# Reshaping a minibinder for an archaeal 4VR domain

The surface this binder covers is mostly helical, with nonpolar and aromatic side chains interspersed with charged ones. It belongs to a 4-vinyl reductase (4VR) domain-containing protein from a Thermoprotei archaeon. However plausible they look, all structures and binding effects here are computed, not measured.

Target: MSFTLNDAKAMLSTAHEMFKSAGKAFLYYLGLGLGKRKAEEVAICTRIRDPLEYAVLWAQSMGWGEFAIRRSIGKVYVLARNLFECFREEAEEVSPEPRSQIFRGFLAGFLSRIWGKDVKVVEIKCTAKGDECCEFEITPS

Starting binder, 64 residues: MNKEKFKEFLKLLSKAIGGFRGFQRLKEGLQKAILEVAKSPEDQKESLKDLYEAFKVAEKFFNS

Predicted complex (target, then binder):
């Protein structure tokens, strides 16, 4: 059965209840570790031409959201709709900050393992903040 | 910490990542989370015990 929005709400709320102020860090570094592990699995079993495309297509296949990549000279962005971490109910007040931790960490971990250098992923737009979609800026360090 | 809720978290996480994950794939992520939270002085006092307990619950969950 697919990963549902209710599954996501339960999972994320549990992390924040159990780890309180450390909940965000816990979720980010969990994502980071998962991303690195996924990259290692793929590197053994397949040749990757476009690591970013692979990562977002895999996340989409898991039901995390719907993704698009935009590339310009020196800048790479990922746009996301219906990202499980960033859902906001109609009556819910907007979040003062972007919400993605697992997906953001997953990208950073996956790309850093493949590229062999640290990769910074920053959520610069987020549907939980009232933006039309989530947007992530990706910067190799 | 609430061990039953954390076991539910692990089940939901497994579902989110494809449903055939063993502890080994989650262990490194949990270890990294523990190490990074431990670098935060304010979080270290409050959350470190809970993170170690979470590691132990996950270890038992996947080894049972």
């Amino acid at each position: 059965m697919s990963f549902t929005l209710n599954d996501a709400k339960a999972m994320l709320s549990t992390a924040h209840e159990m780890f309180k102020s450390a909940g965000k860090a816990f979720l980010y570094y969990l994502g980071l570790g998962l991303g690195k592990r996924k990259a290692e699995e793929v590197a053994i079993c397949t040749r990757i031409r476009d690591p970013l495309e692979y990562a977002v297509l895999w996340a989409q296949s898991m039901g995390w959201g719907e993704f698009a990549i935009r590339r310009s000279i020196g800048k790479v962005y990922v746009l996301a709709r219906n990202l499980f971490e960033c859902f906001r109910e109609e009556a819910e007040e907007v979040s003062p900050e972007p919400r993605s931790q697992i997906f953001r960490g997953f990208l950073a971990g996956f790309l850093s393992r493949i590229w062999g250098k640290d990769v910074k992923v920053v959520e610069i737009k987020c549907t939980a903040k009232g933006d039309e979609c989530c947007e992530f800026e990706i910067t190799p360090s | 910490m609430n061990k039953e809720k954390f076991k539910e978290f692990l089940k939901l996480l497994s579902k989110a990542i494809g449903g055939f994950r063993g502890f080994q794939r989650l262990k490194e992520g949990l270890q990294k989370a523990i190490l990074e939270v431990a670098k935060s002085p304010e979080d270290q006092k409050e959350s470190l015990k809970d993170l170690y307990e979470a590691f132990k619950v996950a270890e038992k969950f996947f080894n049972s």

Labels such as F26 always denote target residues, while binder residues are given by position. Each round makes replacements in the incumbent, the best design so far.

## A to E at position 16, E to I at 36

A colleague thinks this variant binds more poorly than the incumbent. Do you agree? The prediction does: it is far worse, so the starting design stays.

Alanine 16 rests against F3 and makes a backbone hydrogen bond to W64, while glutamate 36 leans on Y29. The variant has no reliable placement. A charge among aromatic rings may be costly, but either replacement could be responsible.

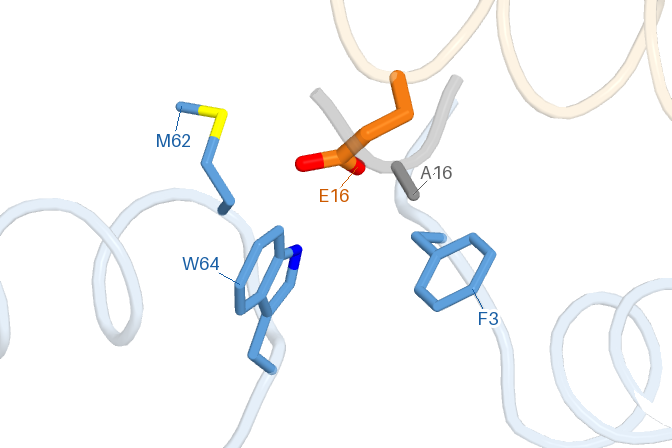
A to E at position 16, overlaid on the earlier pose near F3, M62 and W64, with the old side chain gray, the new orange and target residues blue. Throughout, dashed lines are the polar contacts of just the one model drawn; the text goes by what most predictions agree on, which may be fewer bonds.

## M to L at position 1, K to R at 15

Would you estimate that these strengthen, weaken or preserve binding? They weaken it, by the computed estimate.

Methionine 1 touches M18. Lysine 15 lies along M1 and F3, hydrogen-bonds to the S2 backbone and forms a salt bridge with D7. Both replacements are conservative, yet the variant cannot be placed with confidence, leaving the cause unknown.

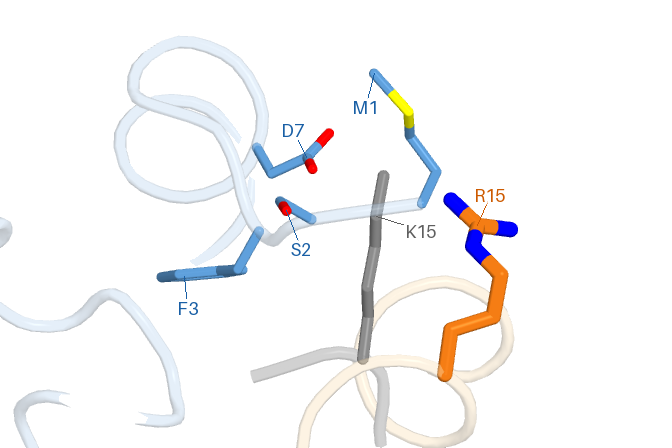
K to R at position 15, overlaid on the earlier pose near M1, S2, F3 and D7.

## G to I at position 18, R to Y at 21

What's the verdict on this pair? Unfavourable, with weaker predicted binding.

The original loop residues only graze M62 and E41, respectively, and the variant's placement is uncertain. Glycine permits backbone angles that isoleucine resists, so loop strain is one possibility.

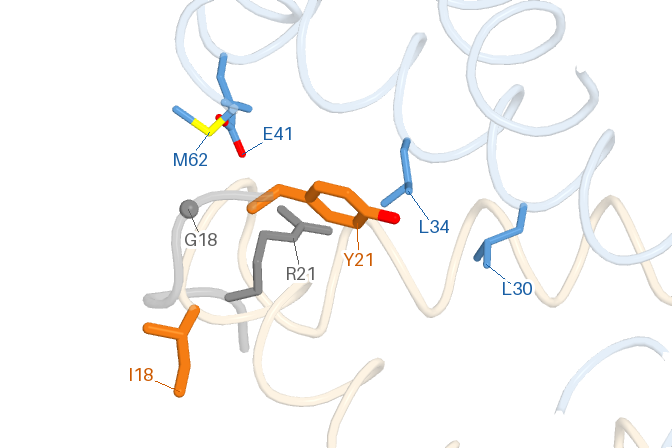
The replacements at 18 and 21, overlaid on the earlier pose near L30, L34, E41 and M62.

## L to E at position 12, K to M at 15, R to L at 25, D to T at 50

Do these hurt or help? Neither: predicted binding is about the same, and the incumbent stays.

Position 12 lets go of D7, A10 and M11, and position 15 loses its contacts, including the D7 salt bridge. Leucine 25 trades a salt bridge with E41 for contact with G33, while threonine 50 stays on F19. Gains may be offsetting losses.

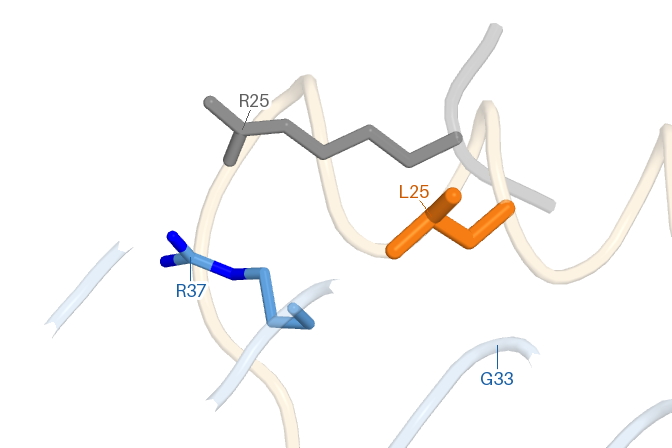
R to L at position 25 near G33 and R37, with the old binder overlaid on the new pose.

## R to I at position 25, G to A at 29

Is my colleague right to expect poorer binding here? No, predicted binding is far stronger, and this becomes the incumbent.

In the binder's second helix, isoleucine 25 gives up the E41 salt bridge to lie against G33 and R37. Position 29, which only brushed Y29 and L30, now nestles against both and F26. Glycine's lack of a side chain leaves G33 approachable by a nonpolar group, and alanine both adds a methyl and favors a helix. The pair probably fits the target's helix more closely, though the credit cannot be divided.

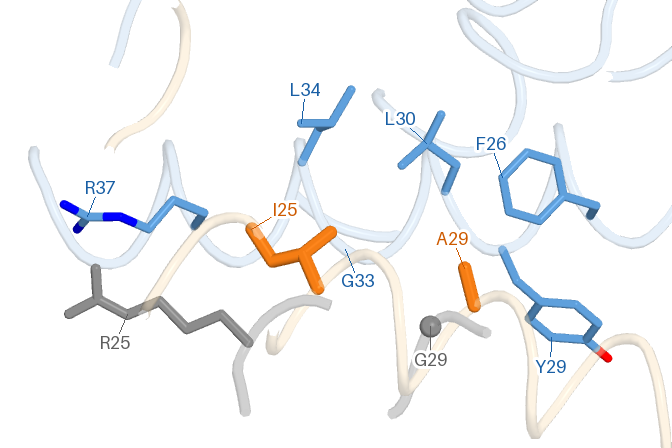
The replacements at 25 and 29 near F26, Y29, L30, G33 and R37, with the old binder overlaid on the new pose.

## R to H at position 21

What is your best estimate: stronger, weaker or unchanged? Weaker, according to the prediction.

In the new incumbent, arginine 21 rests against R37 despite their like charges and forms a salt bridge with E40. Histidine keeps only the R37 contact, and positions 47 and 50 lose hold of F19. Shorter and mostly neutral, histidine seems a poor substitute for arginine's reach and charge.

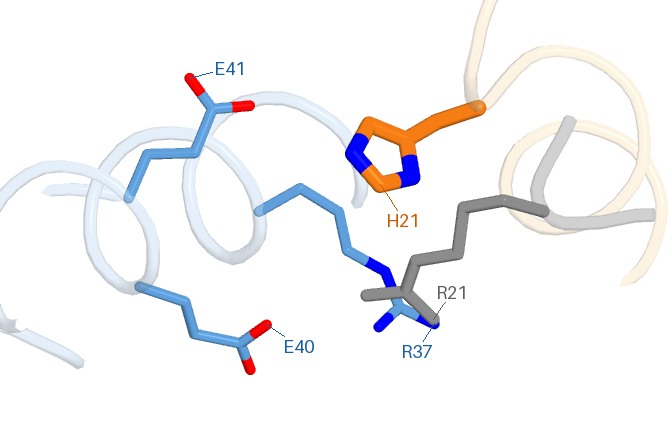
R to H at position 21, near R37, E40 and E41.

## I to K at position 17, I to R at 25, A to N at 29

What's the verdict here? Very unfavourable: predicted binding falls sharply.

Isoleucine 17 touches M1 and L34, isoleucine 25 covers G33 and R37, and alanine 29 meets F26, Y29 and L30. With all three made polar, no dependable pose emerges. These largely nonpolar surfaces probably offer little to repay stripping water from the new side chains.

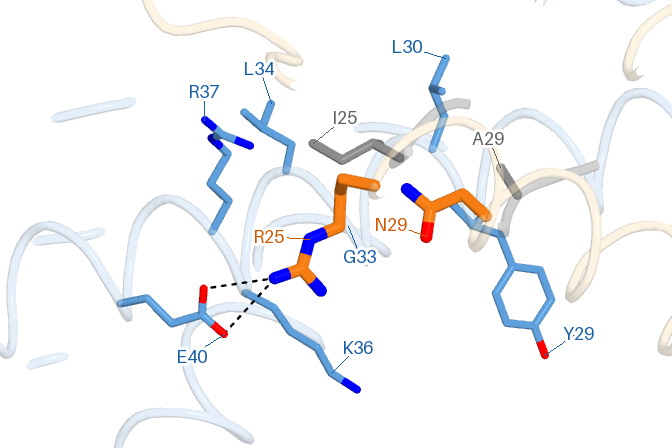
The replacements at 25 and 29, near Y29, L30, G33, L34 and R37.

## F to Y at position 9, A to I at 54

Does this pair hurt or help? It hurts predicted binding badly.

Tyrosine 9 keeps M11 and T14 and adds A15 and F19, while isoleucine 54 adds F26 to its F19 contact. However, positions 30 and 50 lose F19. A buried hydroxyl or crowding around that ring could explain why the new contacts bring no benefit.

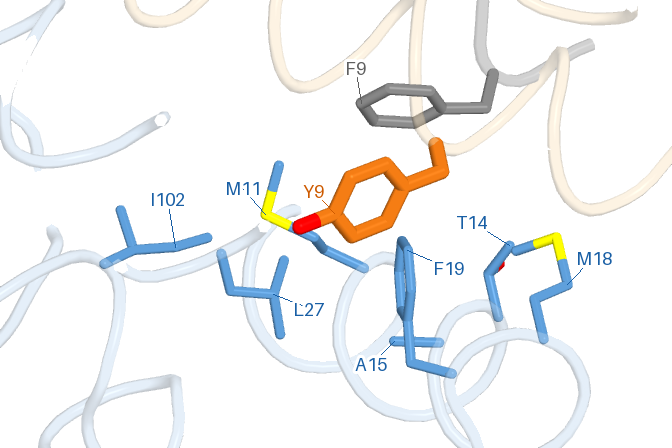
F to Y at position 9, near M11, T14, A15 and F19.

## F to L at position 6, L to K at 12

My colleague expects poorer binding from this variant. Would you? Predicted binding is actually comparable, and the incumbent stays.

Leucine 6 covers M18 as phenylalanine does, suggesting that this contact needs no aromatic ring. Lysine 12 loses leucine's contact with D7 and forms no lasting salt bridge in return.

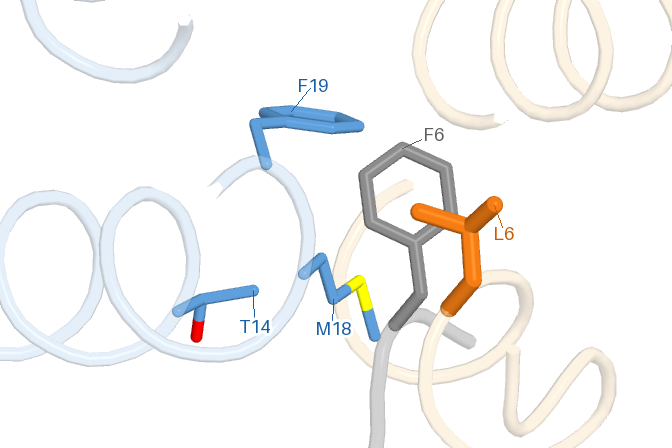
F to L at position 6, near T14, M18 and F19.

## L to N at position 12, A to M at 16, I to T at 17, D to N at 50

Would you expect binding to strengthen, weaken or hold? It strengthens, by this estimate, and all four replacements carry forward.

Alanine 16 only skims S2 and D7 in the incumbent. Methionine reaches F3, M11, W64, F84 and I102, with a backbone hydrogen bond to W64. Its flexible, nonpolar chain appears well suited to this pocket.

Asparagine 12 adds M11 and a hydrogen bond to the D7 backbone. Asparagine 50 keeps F19 and bonds to the M18 backbone, while threonine 17 retains L34 but drops M1. No round isolates any one contribution.

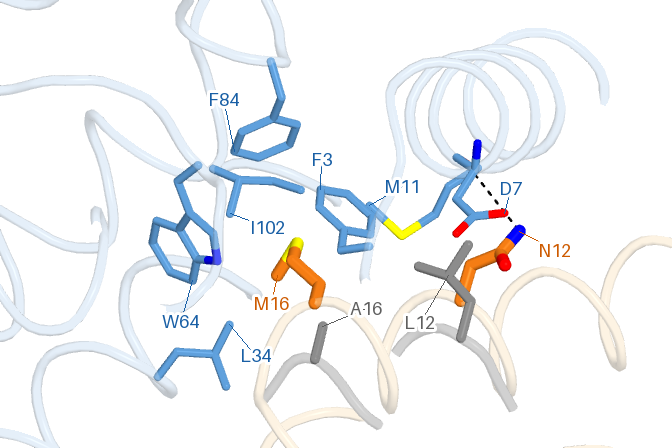
The replacements at 12 and 16 near F3, D7, M11, W64, F84 and I102, with the old binder overlaid on the new pose.

## N to I at position 12, A to L at 29, K to Q at 32, E to D at 46

What's the verdict on these four? Strongly unfavourable, with much weaker predicted binding.

Isoleucine 12 gains F3 but loses the hydrogen bond to D7. Leucine 29 leaves F26, Y29 and L30 for G33, and positions 25 and 26 lose contacts too, suggesting that its bulk displaces the helix. Glutamine 32 loses Y29, and position 46 loses its faint contact with K20.

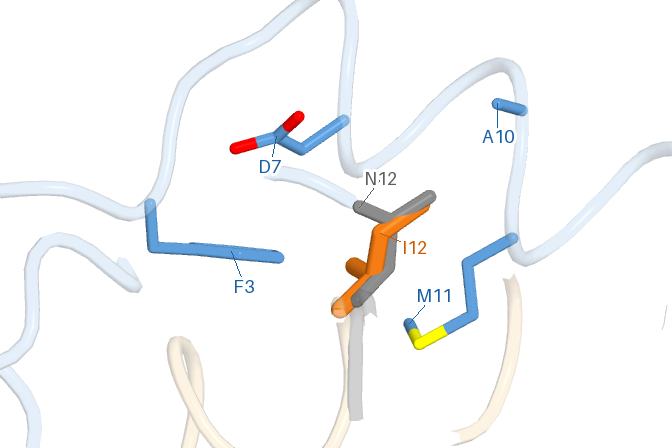
N to I at position 12, near F3, D7, A10 and M11.

## L to M at position 26

Does this hurt or help? It helps predicted binding, and methionine joins the incumbent.

Both side chains rest on F26. Elsewhere, position 6 gains F26, position 9 gains L27, position 2 replaces position 1 on M18, and position 16 loses I102. Unbranched methionine may let its neighbours settle better, although its own contacts do not explain the gain.

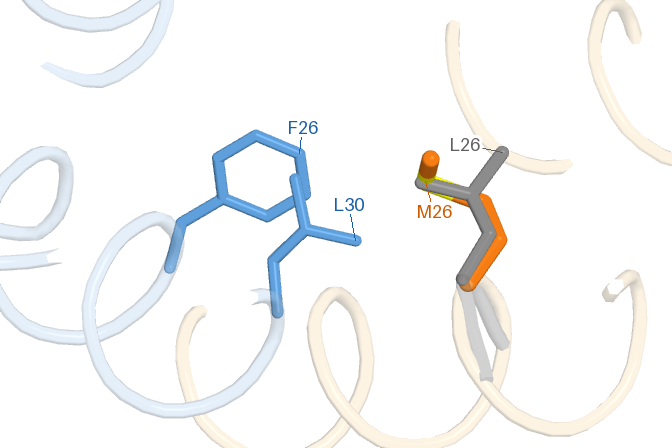
L to M at position 26, near F26 and L30.

## F to Y at position 6, L to I at 13, L to F at 30, V to A at 37

Is this variant a poorer binder, as my colleague suspects? Yes, the prediction agrees.

Tyrosine 6 keeps M18 but loses F19 and F26, and phenylalanine 30 keeps F26 but loses F19. Isoleucine 13 adds F26 to M11 and L30, while position 37 still only grazes A22. Poorer coverage of the target's aromatic rings may outweigh the additions.

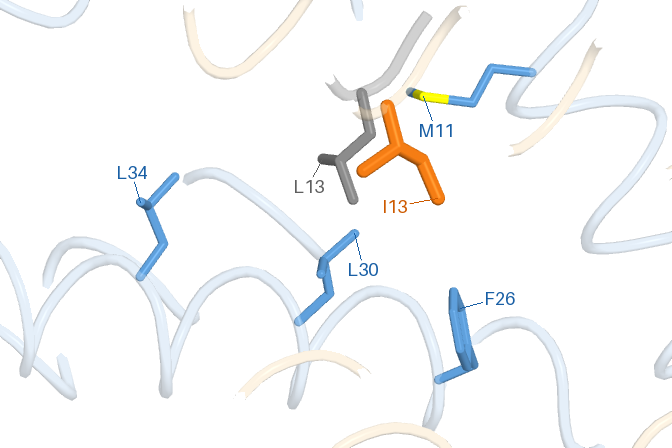
L to I at position 13, near M11, F26, L30 and L34.

## K to P at position 5, F to L at 9, K to L at 15, S to G at 47

Is binding strengthened, weakened or preserved? Weakened, in the computed comparison.

Proline 5 trades the E17 salt bridge for contact with M18, and leucine 15 keeps F3 and adds M1 but loses the D7 salt bridge. Leucine 9 keeps M11 and F26, exchanging L27 and L30 for T14. Position 47 remains marginal. Lost charge pairs may matter, as may placing proline and glycine in helices.

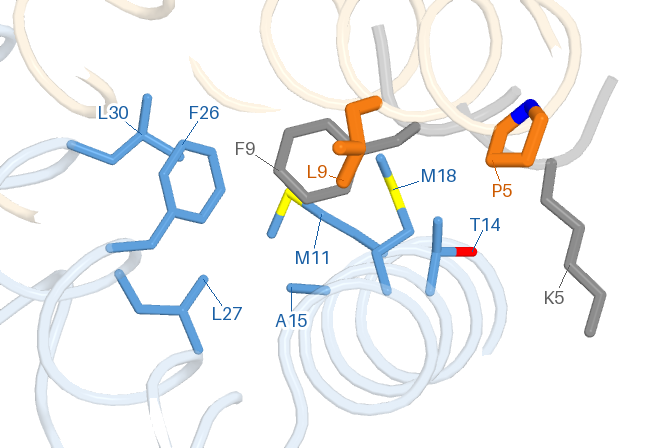
The replacements at 5 and 9, near M11, T14, M18, F26, L27 and L30.

## K to L at position 32

What's the verdict on this replacement? Unfavourable: predicted binding weakens.

Lysine and leucine both lie against Y29, so the contacts leave the loss unexplained. A more hydrophobic side chain is not automatically a better partner for an aromatic ring.

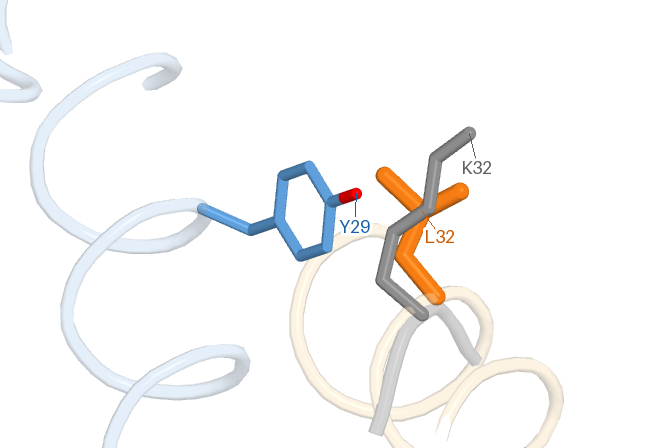
K to L at position 32, beside Y29.

## K to E at position 15, G to L at 18, E to M at 36

Do these hurt or help? They hurt, with a large predicted loss.

Lysine 15 touches F3 and pairs with D7, whereas glutamate puts a negative charge beside that aspartate. Leucine 18 makes fuller contact with M62, and methionine 36 keeps A25 but loses A22. Repulsion is a likely contributor, though it is not tested alone.

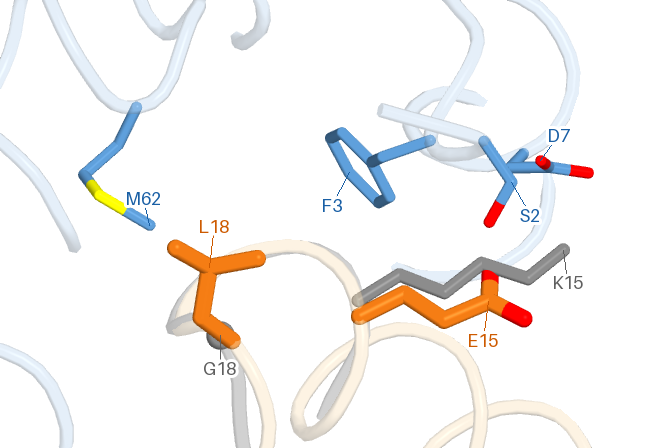
The replacements at 15 and 18, near S2, F3, D7 and M62.

## A to K at position 33, E to D at 36, S to I at 47

Would you side with my colleague, who expects poorer binding? The prediction says stronger, and this variant becomes the incumbent.

Serine 47 only brushes M18, F19 and K20, whereas isoleucine settles on F19, a natural nonpolar partner. Position 33 shifts from F26 to Y29, where lysine's long chain can lie along the ring. Aspartate 36 releases A22 and A25. Either new ring contact could contribute.

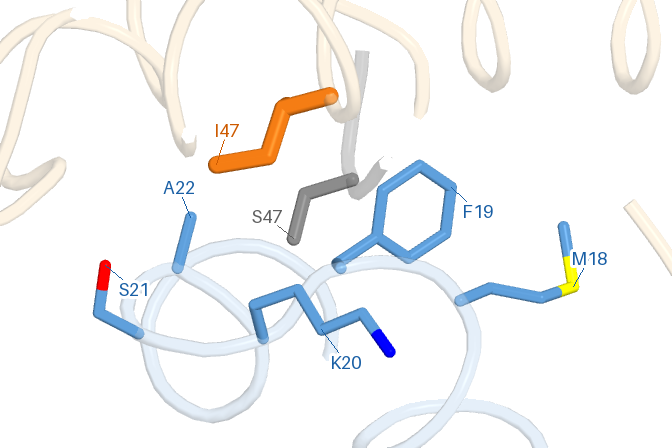
S to I at position 47, near M18, F19, K20, S21 and A22.

## R to K at position 21, A to D at 29

By your estimate, do these strengthen, weaken or preserve binding? They weaken it greatly, the prediction says.

Lysine 21 keeps arginine's charge but not its E40 salt bridge. Aspartate 29 loses F26 and L30, and positions 25 and 26 slip from their partners. A carboxylate probably suits this nonpolar spot poorly, though lysine may share the blame.

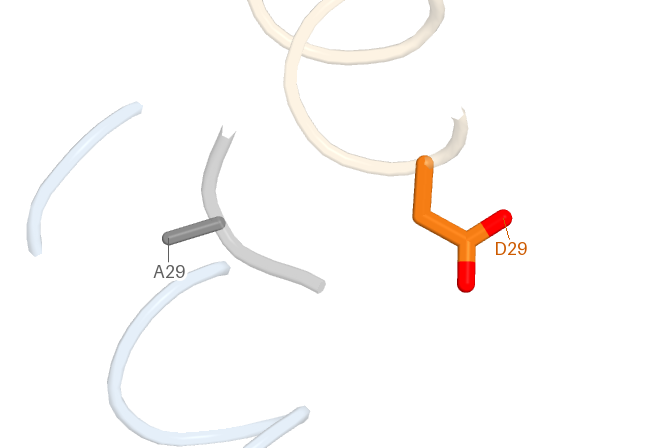
A to D at position 29, with the old binder overlaid on the new pose and no target residue close enough to draw.

## What this target wants

The best design combines the replacements at 25 and 29; at 12, 16, 17 and 50; at 26; and at 33, 36 and 47. It has a confidently modelled interface and is predicted to bind far better than the start.

Final binder: MNKEKFKEFLKNLSKMTGGFRGFQIMKEALQKKILDVAKSPEDQKEILKNLYEAFKVAEKFFNS

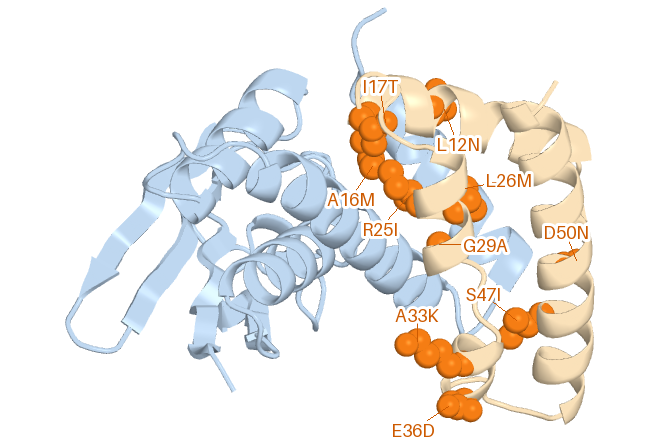
The final complex, with the target pale blue, the binder pale orange and side chains that differ from the start as orange spheres.

The predictions favor close nonpolar packing: phenylalanine 9 and leucine 13 on M11, methionine 16 among F3, W64 and F84, and isoleucine 25, methionine 26 and a small alanine 29 along F26, L30 and L34. Leucines 30 and 51 and isoleucines 34 and 47 cover F19, while phenylalanine 20 spans L34 to E41.

Around this core, they favor asparagines at 12 and 50 for backbone hydrogen bonds, lysines 5 and 15 opposite E17 and D7, and arginine 21 opposite E40.

They argue against bulk or polarity at 29, acids at 15 or 16, leucine at 32, and replacing phenylalanine 9, glycine 18 or arginine 21. Most of these preferences come from grouped replacements. Only methionine over leucine at 26, arginine over histidine at 21 and lysine over leucine at 32 rest on single changes.